# Mutating a nanobody against an OmpA family protein

Target, an OmpA family protein from Pseudomonadota: MFVPGQAQVNAKLLPTIAKVANEINEVSGTVRITGHSDNRPIKTREFPDNQTLSEKRAAAVAEVLKSSGATPDRLSVEGKGDTQPLADNATPAGRARNRCVDIVVTQG

Starting nanobody (numbered sequentially, not by an antibody scheme): EVQLVESGGGLVQAGGSLGLSCSASGLTSSISEMGWYRQAPGKQREFVARIIEGFLRAYADTVKGRFTISRDNAKNTVYLQMNSLKPEDTAVYYCSSVDTGDRKYWGQGTLVTVSS

The two are predicted to dock like this:
């Protein structure tokens, strides 16, 4: 889980992300890492908007994947801000679900 | 006994949408991952989507942009929203989960048929 308004990956998830890195190395193809945010506005020095926040979230996951052994040249990073909600932004639970990162493996 | 129960399968026309859900019960440990796999007749089971700790989502390339996985951690329920369905999406869809002890569980499957 990401803390609201932050891009740092929760340390308790590092072993799980290491498993994902190993699985990525066992398949061929490219890996697209896409960050998302909830619809709450953000404007801080570090994160002027949700687009930037979501990009930084994806980058943080990619860094953990790389440090866990994923091949860096297979990883691509992007952010979608709040434009692709997973759940209803009207509820706190829905907003928590929208604060996420997608990993898509493009291969056969 | 741990049980995963899928629901929401059925017949839908190409271009249509269908939502699947899967609830886990009988758990002795927390669930770290839940996901969806599918198997078409005569084919190997293939990965569709997985959600890890409620926020890290992985998708097969064949479904990206059309399918969305989500999880309600309070209910140990995973959802798969399937949009822009194609006949090649026809398969038995299986729910899976992995608990914090790395034990993997499977559901019985729910059939999705996409007609042209």
């Amino acid at each position: 889980m990401f803390v609201p308004g932050q891009a740092q990956v929760n340390a308790k998830l590092l072993p799980t992300i290491a498993k994902v890195a190993n699985e990525i190395n066992e398949v061929s193809g490219t890996v697209r890492i896409t960050g998302h945010s909830d619809n709450r506005p953000i404007k801080t020095r570090e994160f002027p908007d949700n687009q930037t926040l979501s990009e930084k979230r994806a980058a943080a996951v990619a860094e953990v994947l790389k440090s866990s052994g994923a091949t860096p040249d297979r990883l691509s990073v992007e952010g979608k801000g709040d434009t692709q909600p997973l759940a209803d932004n009207a509820t706190p639970a829905g907003r928590a679900r929208n604060r996420c990162v997608d990993i898509v493996v493009t291969q056969g | 006994e741990v049980q995963l129960v899928e629901s929401g399968g059925g017949l839908v026309q190409a271009g249509g949408s269908l939502g699947l859900s899967c609830s886990a019960s009988g758990l002795t440990s927390s669930i770290s991952e839940m996901g969806w796999y599918r198997q078409a007749p005569g084919k190997q089971r293939e990965f569709v989507a997985r959600i890890i700790e409620g926020f890290l989502r992985a998708y097969a390339d064949t479904v990206k942009g059309r399918f969305t996985i989500s999880r309600d951690n309070a209910k140990n329920t995973v959802y798969l929203q399937m949009n822009s369905l194609k006949p090649e999406d026809t398969a038995v869809y299986y729910c899976s989960s992995v608990d914090t002890g790395d034990r993997k569980y499977w559901g019985q499957g729910t059939l999705v048929t996409v007609s042209s």

All structures and binding effects here, however believable, were computed rather than measured.

1. The first step put F55N and Y59W into the nanobody's CDR2. F55 had rested against target M1 and L13, while Y59 touched target V104 and made backbone hydrogen bonds with I103 and V105. The variant was predicted to bind worse, so the starting design remained the running best. No reliable pose emerged, and either mutation could have been responsible.

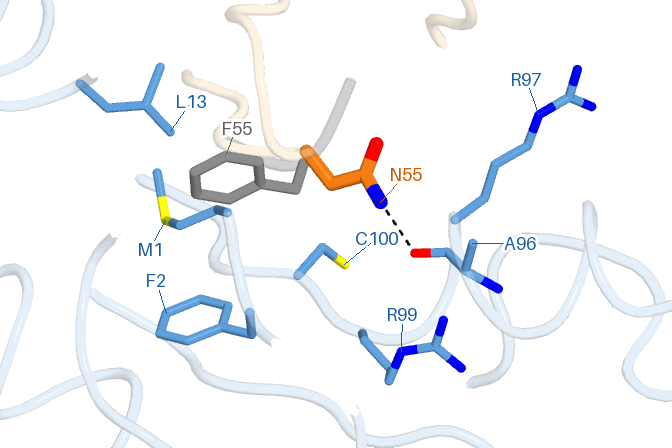
F55N near target M1, F2 and L13, with the old side chain gray, the new one orange and target residues blue. Only one of the repeated predictions is pictured each time, with dashes for its possible hydrogen bonds; a bond that most other predictions lack is treated as absent in the text.

2. E33A and F55W were tried together. Binder E33, in CDR1, had no steady target contact, and F55 touched target M1 and L13. The modelled interaction got stronger, and both mutations were carried forward. W55 kept those contacts, added target F2, V61, C100 and V101, and made a backbone hydrogen bond with V101, whereas A33 only grazed target T16. The larger indole plausibly filled this hydrophobic patch better, although neither mutation was tested alone.

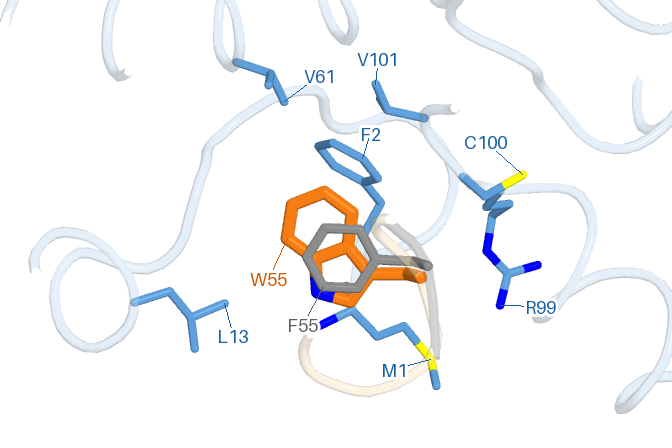
F55W among target M1, F2, L13, V61, C100 and V101.

3. Next came E53V with R57F. Binder E53 had touched target L13; R57 lay against target L86, formed a salt bridge with target D102 and paired its backbone with V101 and I103. The design ranked about level with the running best and was not kept. V53 still touched L13, and F57 retained the backbone bonds while shifting to target R97 and C100. New packing may have offset the lost salt bridge.

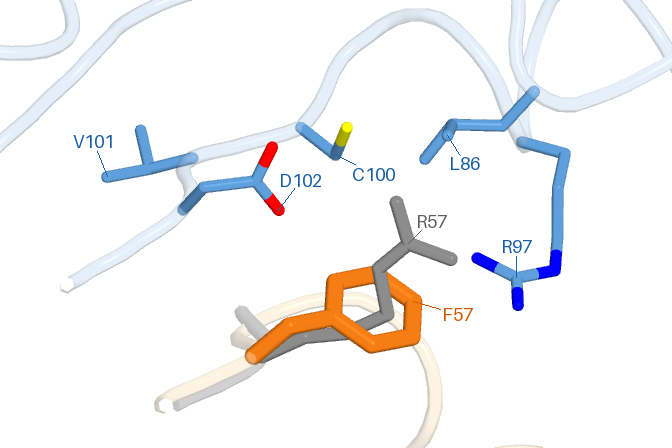
R57F beside target L86, R97, C100 and D102.

4. I52Q replaced a CDR2 side chain that sat against T16, I17 and V20 on a target helix. This was expected to be a weaker binder than the running best. Q52 touched only T16, and its polar amide probably suited the largely nonpolar helix face poorly.

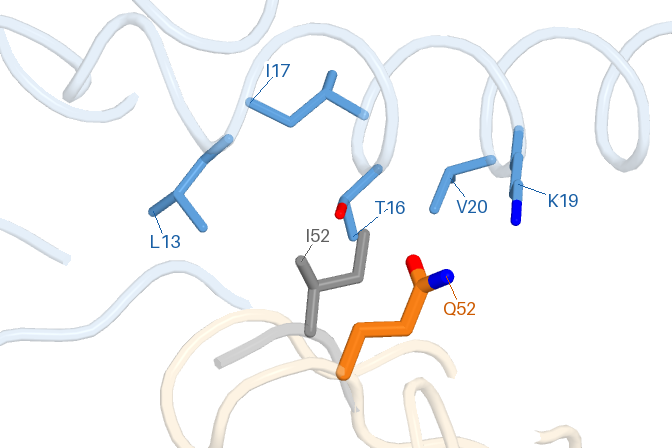
I52Q facing target T16, I17 and V20.

5. R57W removed the binder arginine that contacted target L86 and D102. Predicted binding was essentially unchanged, so the running best stood. W57 lay against target L86 and C100 with its backbone bonds intact. As in step 3, this suggested that the backbone pairing mattered more than the charge.

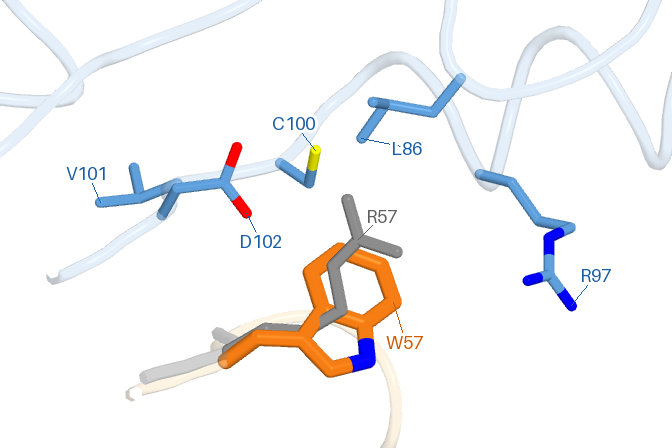
R57W with target L86, C100, V101 and D102.

6. A58P altered a CDR2 residue that touched I103 on a target strand. It ranked lower than the running best, and the complex could not be modelled with confidence. Both neighboring binder residues had bonded to that strand through their backbones, so proline's restricted geometry may have distorted the pairing.

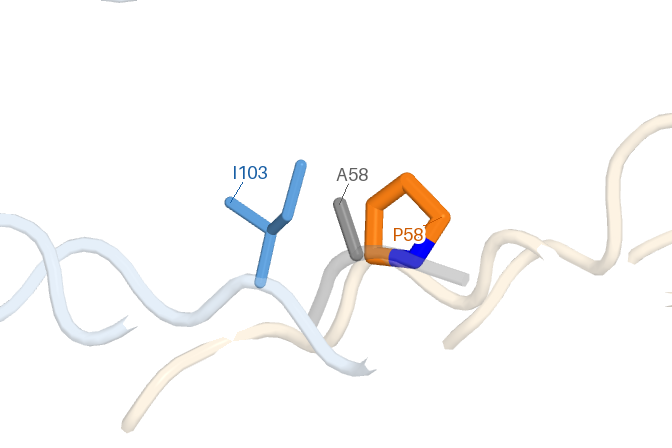
A58P next to target I103.

7. This step combined I52S and Y59W. Binder I52 had contacted target T16, I17 and V20, and Y59 made backbone bonds with target I103 and V105. The pair was predicted to bind more weakly and was dropped. W59 kept those bonds and touched target V104, but S52 scarcely reached T16 and V20. Losing a hydrophobic side chain at 52 would fit step 4, though W59 may have contributed.

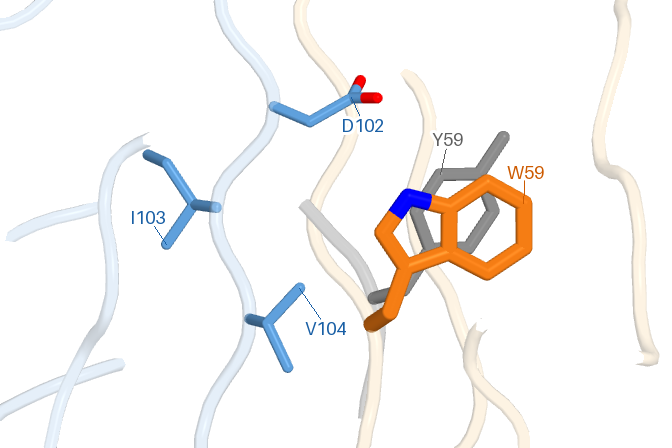
Y59W alongside target D102, I103 and V104.

8. L56E changed a CDR2 leucine nestled among target I17, V61, V101 and I103. The modelled interaction got far weaker than that of the running best. There was no dependable pose to inspect, but burying a carboxylate among those nonpolar side chains would likely be costly.

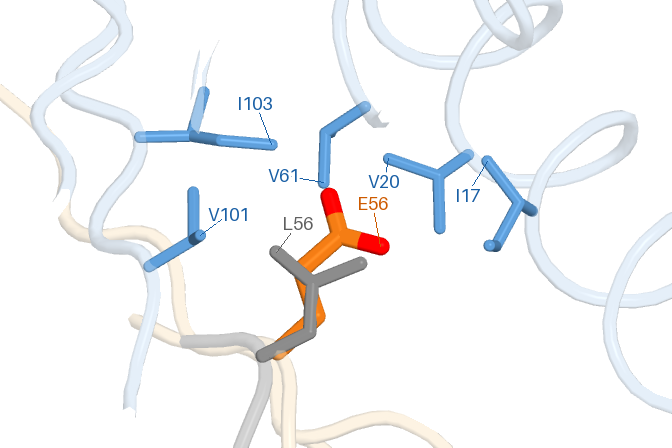
L56E overlaid on the earlier design's pose, with target I17, V61, V101 and I103.

9. L56R put the opposite charge in place of the same leucine, amid target I17, V61, V101 and I103. It ranked far lower than the running best, with no trustworthy placement on the target. Since both charges fared badly, the pocket seemed to need a nonpolar occupant.

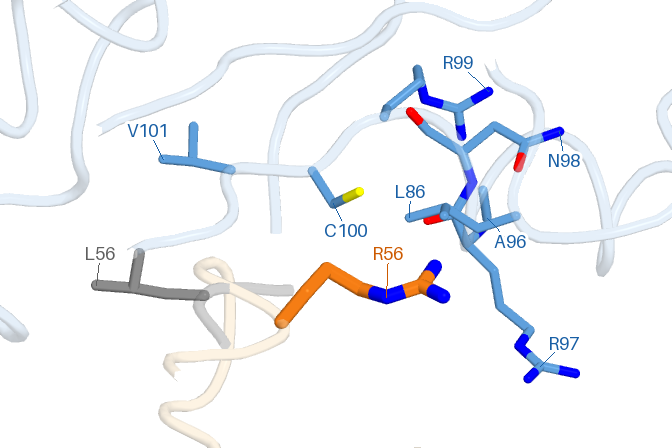
L56R superimposed on the earlier design's pose, with target L86, R97, C100 and V101.

10. I52L was paired with L56R. Binder I52 had touched target T16, I17 and V20, while L56 occupied the adjoining pocket. The variant was predicted to bind far worse than the running best, and its pose was uncertain. L56R alone had caused a similarly large drop, so this revealed little about leucine at 52.

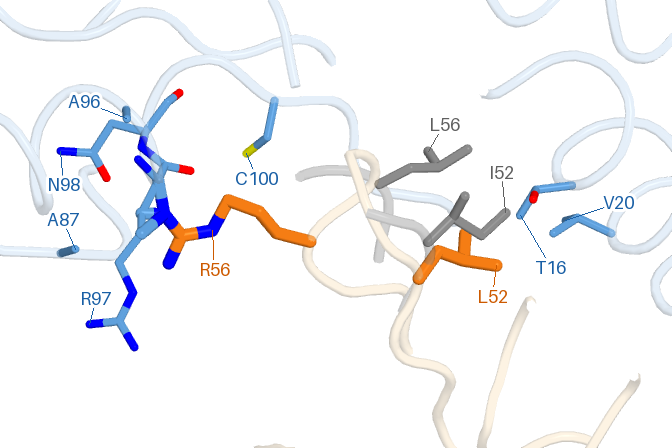
L56R and I52L with target T16, V20, R97 and C100.

11. Y59D replaced the binder tyrosine whose backbone bonded to target I103 and V105. The result was expected to be a weaker binder and was set aside. No convincing pose was available to explain why, though aspartate is a poor strand former and may have unsettled the pairing.

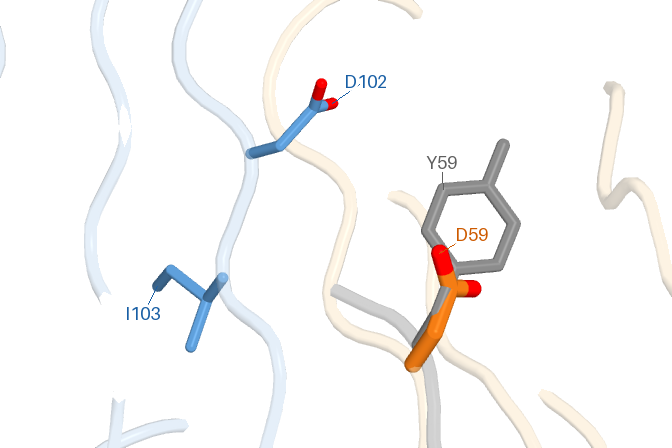
Y59D near target D102 and I103.

12. L56F and R57L changed adjacent binder residues, the first touching target I17, V61, V101 and I103, the second target L86 and D102. The design ranked lower than the running best, without a well-defined binding mode. Because position 57 had tolerated other nonpolar residues, a poorly fitting ring at 56 was the likelier cause, but this was not isolated.

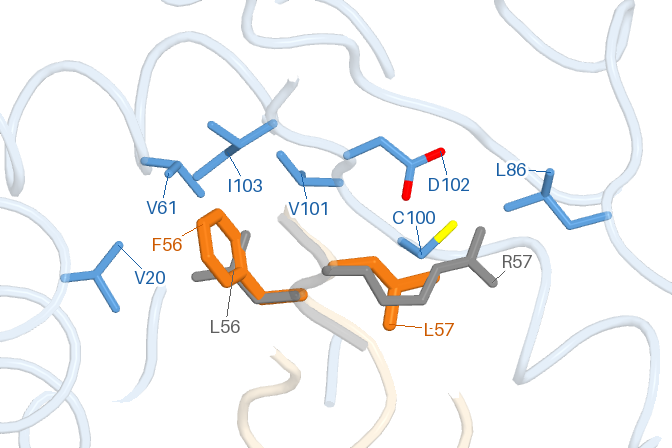
L56F and R57L laid onto the earlier design's pose, with target V61, L86, V101, D102 and I103.

13. Y59L came with D99E. Binder Y59 had backbone bonds to target I103 and V105, while D99, in CDR3, had no consistent contact. This design was predicted to bind far more tightly and became the running best. L59 preserved the pairing, and E99 gained a backbone hydrogen bond to target K19. Binder Y37, R50 and D61 gained packing against target E23, V20 and V105, respectively, although binder D102 lost its salt bridge to K19 and W55 lost some packing. The nanobody may have settled more favorably against the helix, but the credit could not be divided between the mutations.

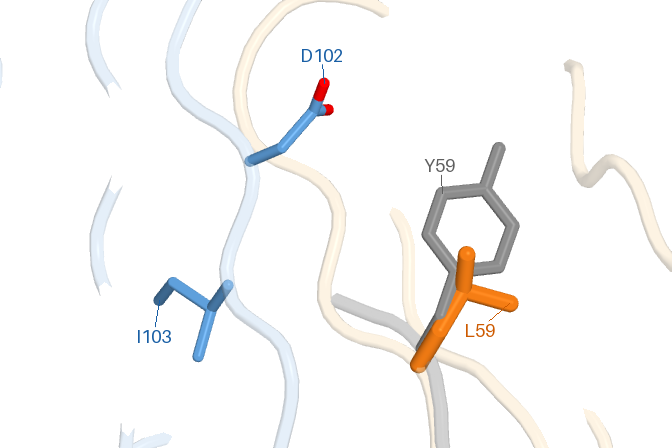
Y59L beside target D102 and I103.

14. I52V trimmed one carbon from the binder side chain touching target T16, I17 and V20. It ranked higher and became the running best. V52 now contacted target L13 and T16, and binder W55 regained the packing against target V61 and V101 lost in step 13. Unlike glutamine or serine, valine kept the site hydrophobic, and being smaller than isoleucine may have let CDR2 sit more snugly.

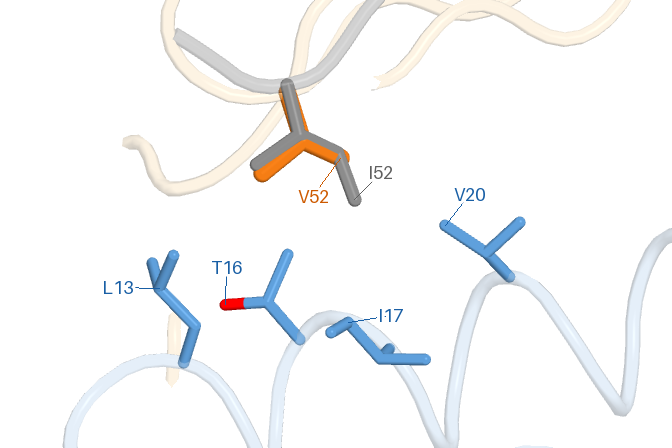
I52V facing target L13, T16, I17 and V20.

15. S32N in CDR1 was combined with V98W in CDR3. S32 had touched and hydrogen-bonded to target T16, and V98 rested on target K19. The modelled interaction stayed about the same, and neither mutation was kept. N32 added target L13 and W98 added target V20 and E23, so the extra contacts did not explain the flat result.

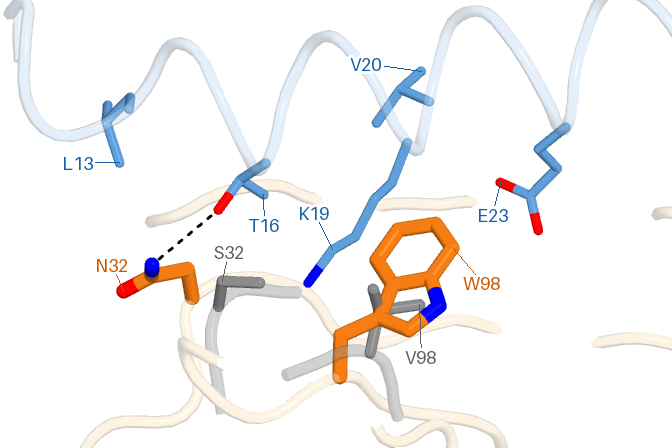
V98W and S32N with target L13, T16, K19, V20 and E23.

16. A58M lengthened the binder side chain touching target I103. It was predicted to bind about as well as the running best, which stayed in place. M58 also reached target V20, E23, I24 and V105. There appeared to be room, but the cost of ordering a flexible methionine may have cancelled the added packing.

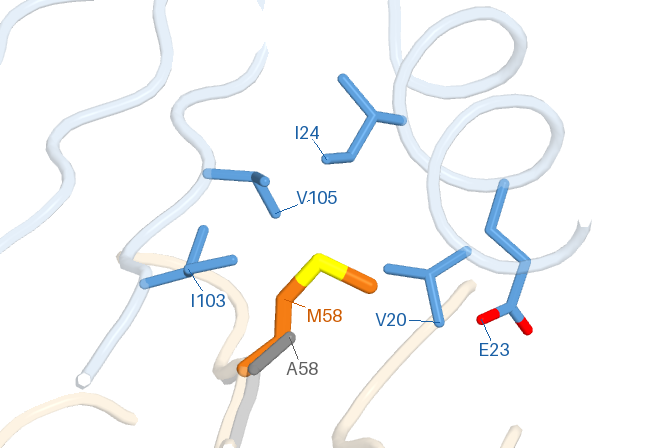
A58M among target V20, E23, I24, I103 and V105.

17. L56E was tried on the updated running best, where the leucine still contacted target I17, V61, V101 and I103. The variant was predicted to bind far more weakly and yielded no credible pose. Gains elsewhere apparently could not compensate for a charge in this pocket.

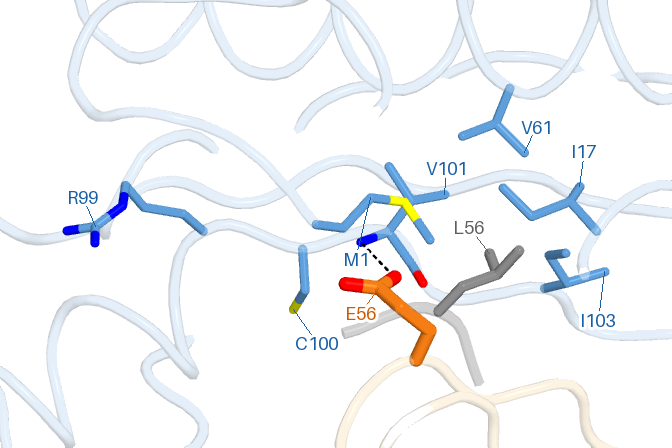
L56E with target I17, V61, V101 and I103.

The overall best was the design from step 14, carrying E33A, I52V, F55W, Y59L and D99E. It ranked far higher than the starting nanobody, and its interface was predicted with confidence.

Final sequence: EVQLVESGGGLVQAGGSLGLSCSASGLTSSISAMGWYRQAPGKQREFVARIVEGWLRALADTVKGRFTISRDNAKNTVYLQMNSLKPEDTAVYYCSSVETGDRKYWGQGTLVTVSS

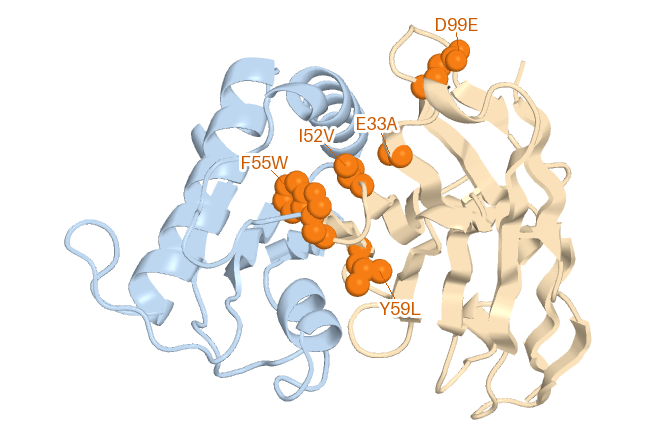
The whole final complex, with the target pale blue, the binder pale orange and side chains that differ from the start shown as orange spheres.

Against this target, the predictions favored a CDR2 that paired with the target strand at V101, I103 and V105 through the backbones of binder residues 57 and 59. Beside that pairing, they favored hydrophobic side chains: leucine at 56 in the pocket of target I17, V61, V101 and I103, and a compact valine at 52 against the helix. Tryptophan at 55, over target M1, F2 and L13, and leucine at 59 with glutamate at 99 were also favored, though only as parts of double mutations. Binder R50 and Y37 supplied polar contacts to target E23, but were never varied.

Binder position 57 tolerated aromatics and 58 tolerated methionine, without predicted gain, and enlarging 32 and 98 together was similarly neutral. The predictions argued most strongly against either charge at 56, and also against polar residues at 52, proline at 58 and aspartate at 59.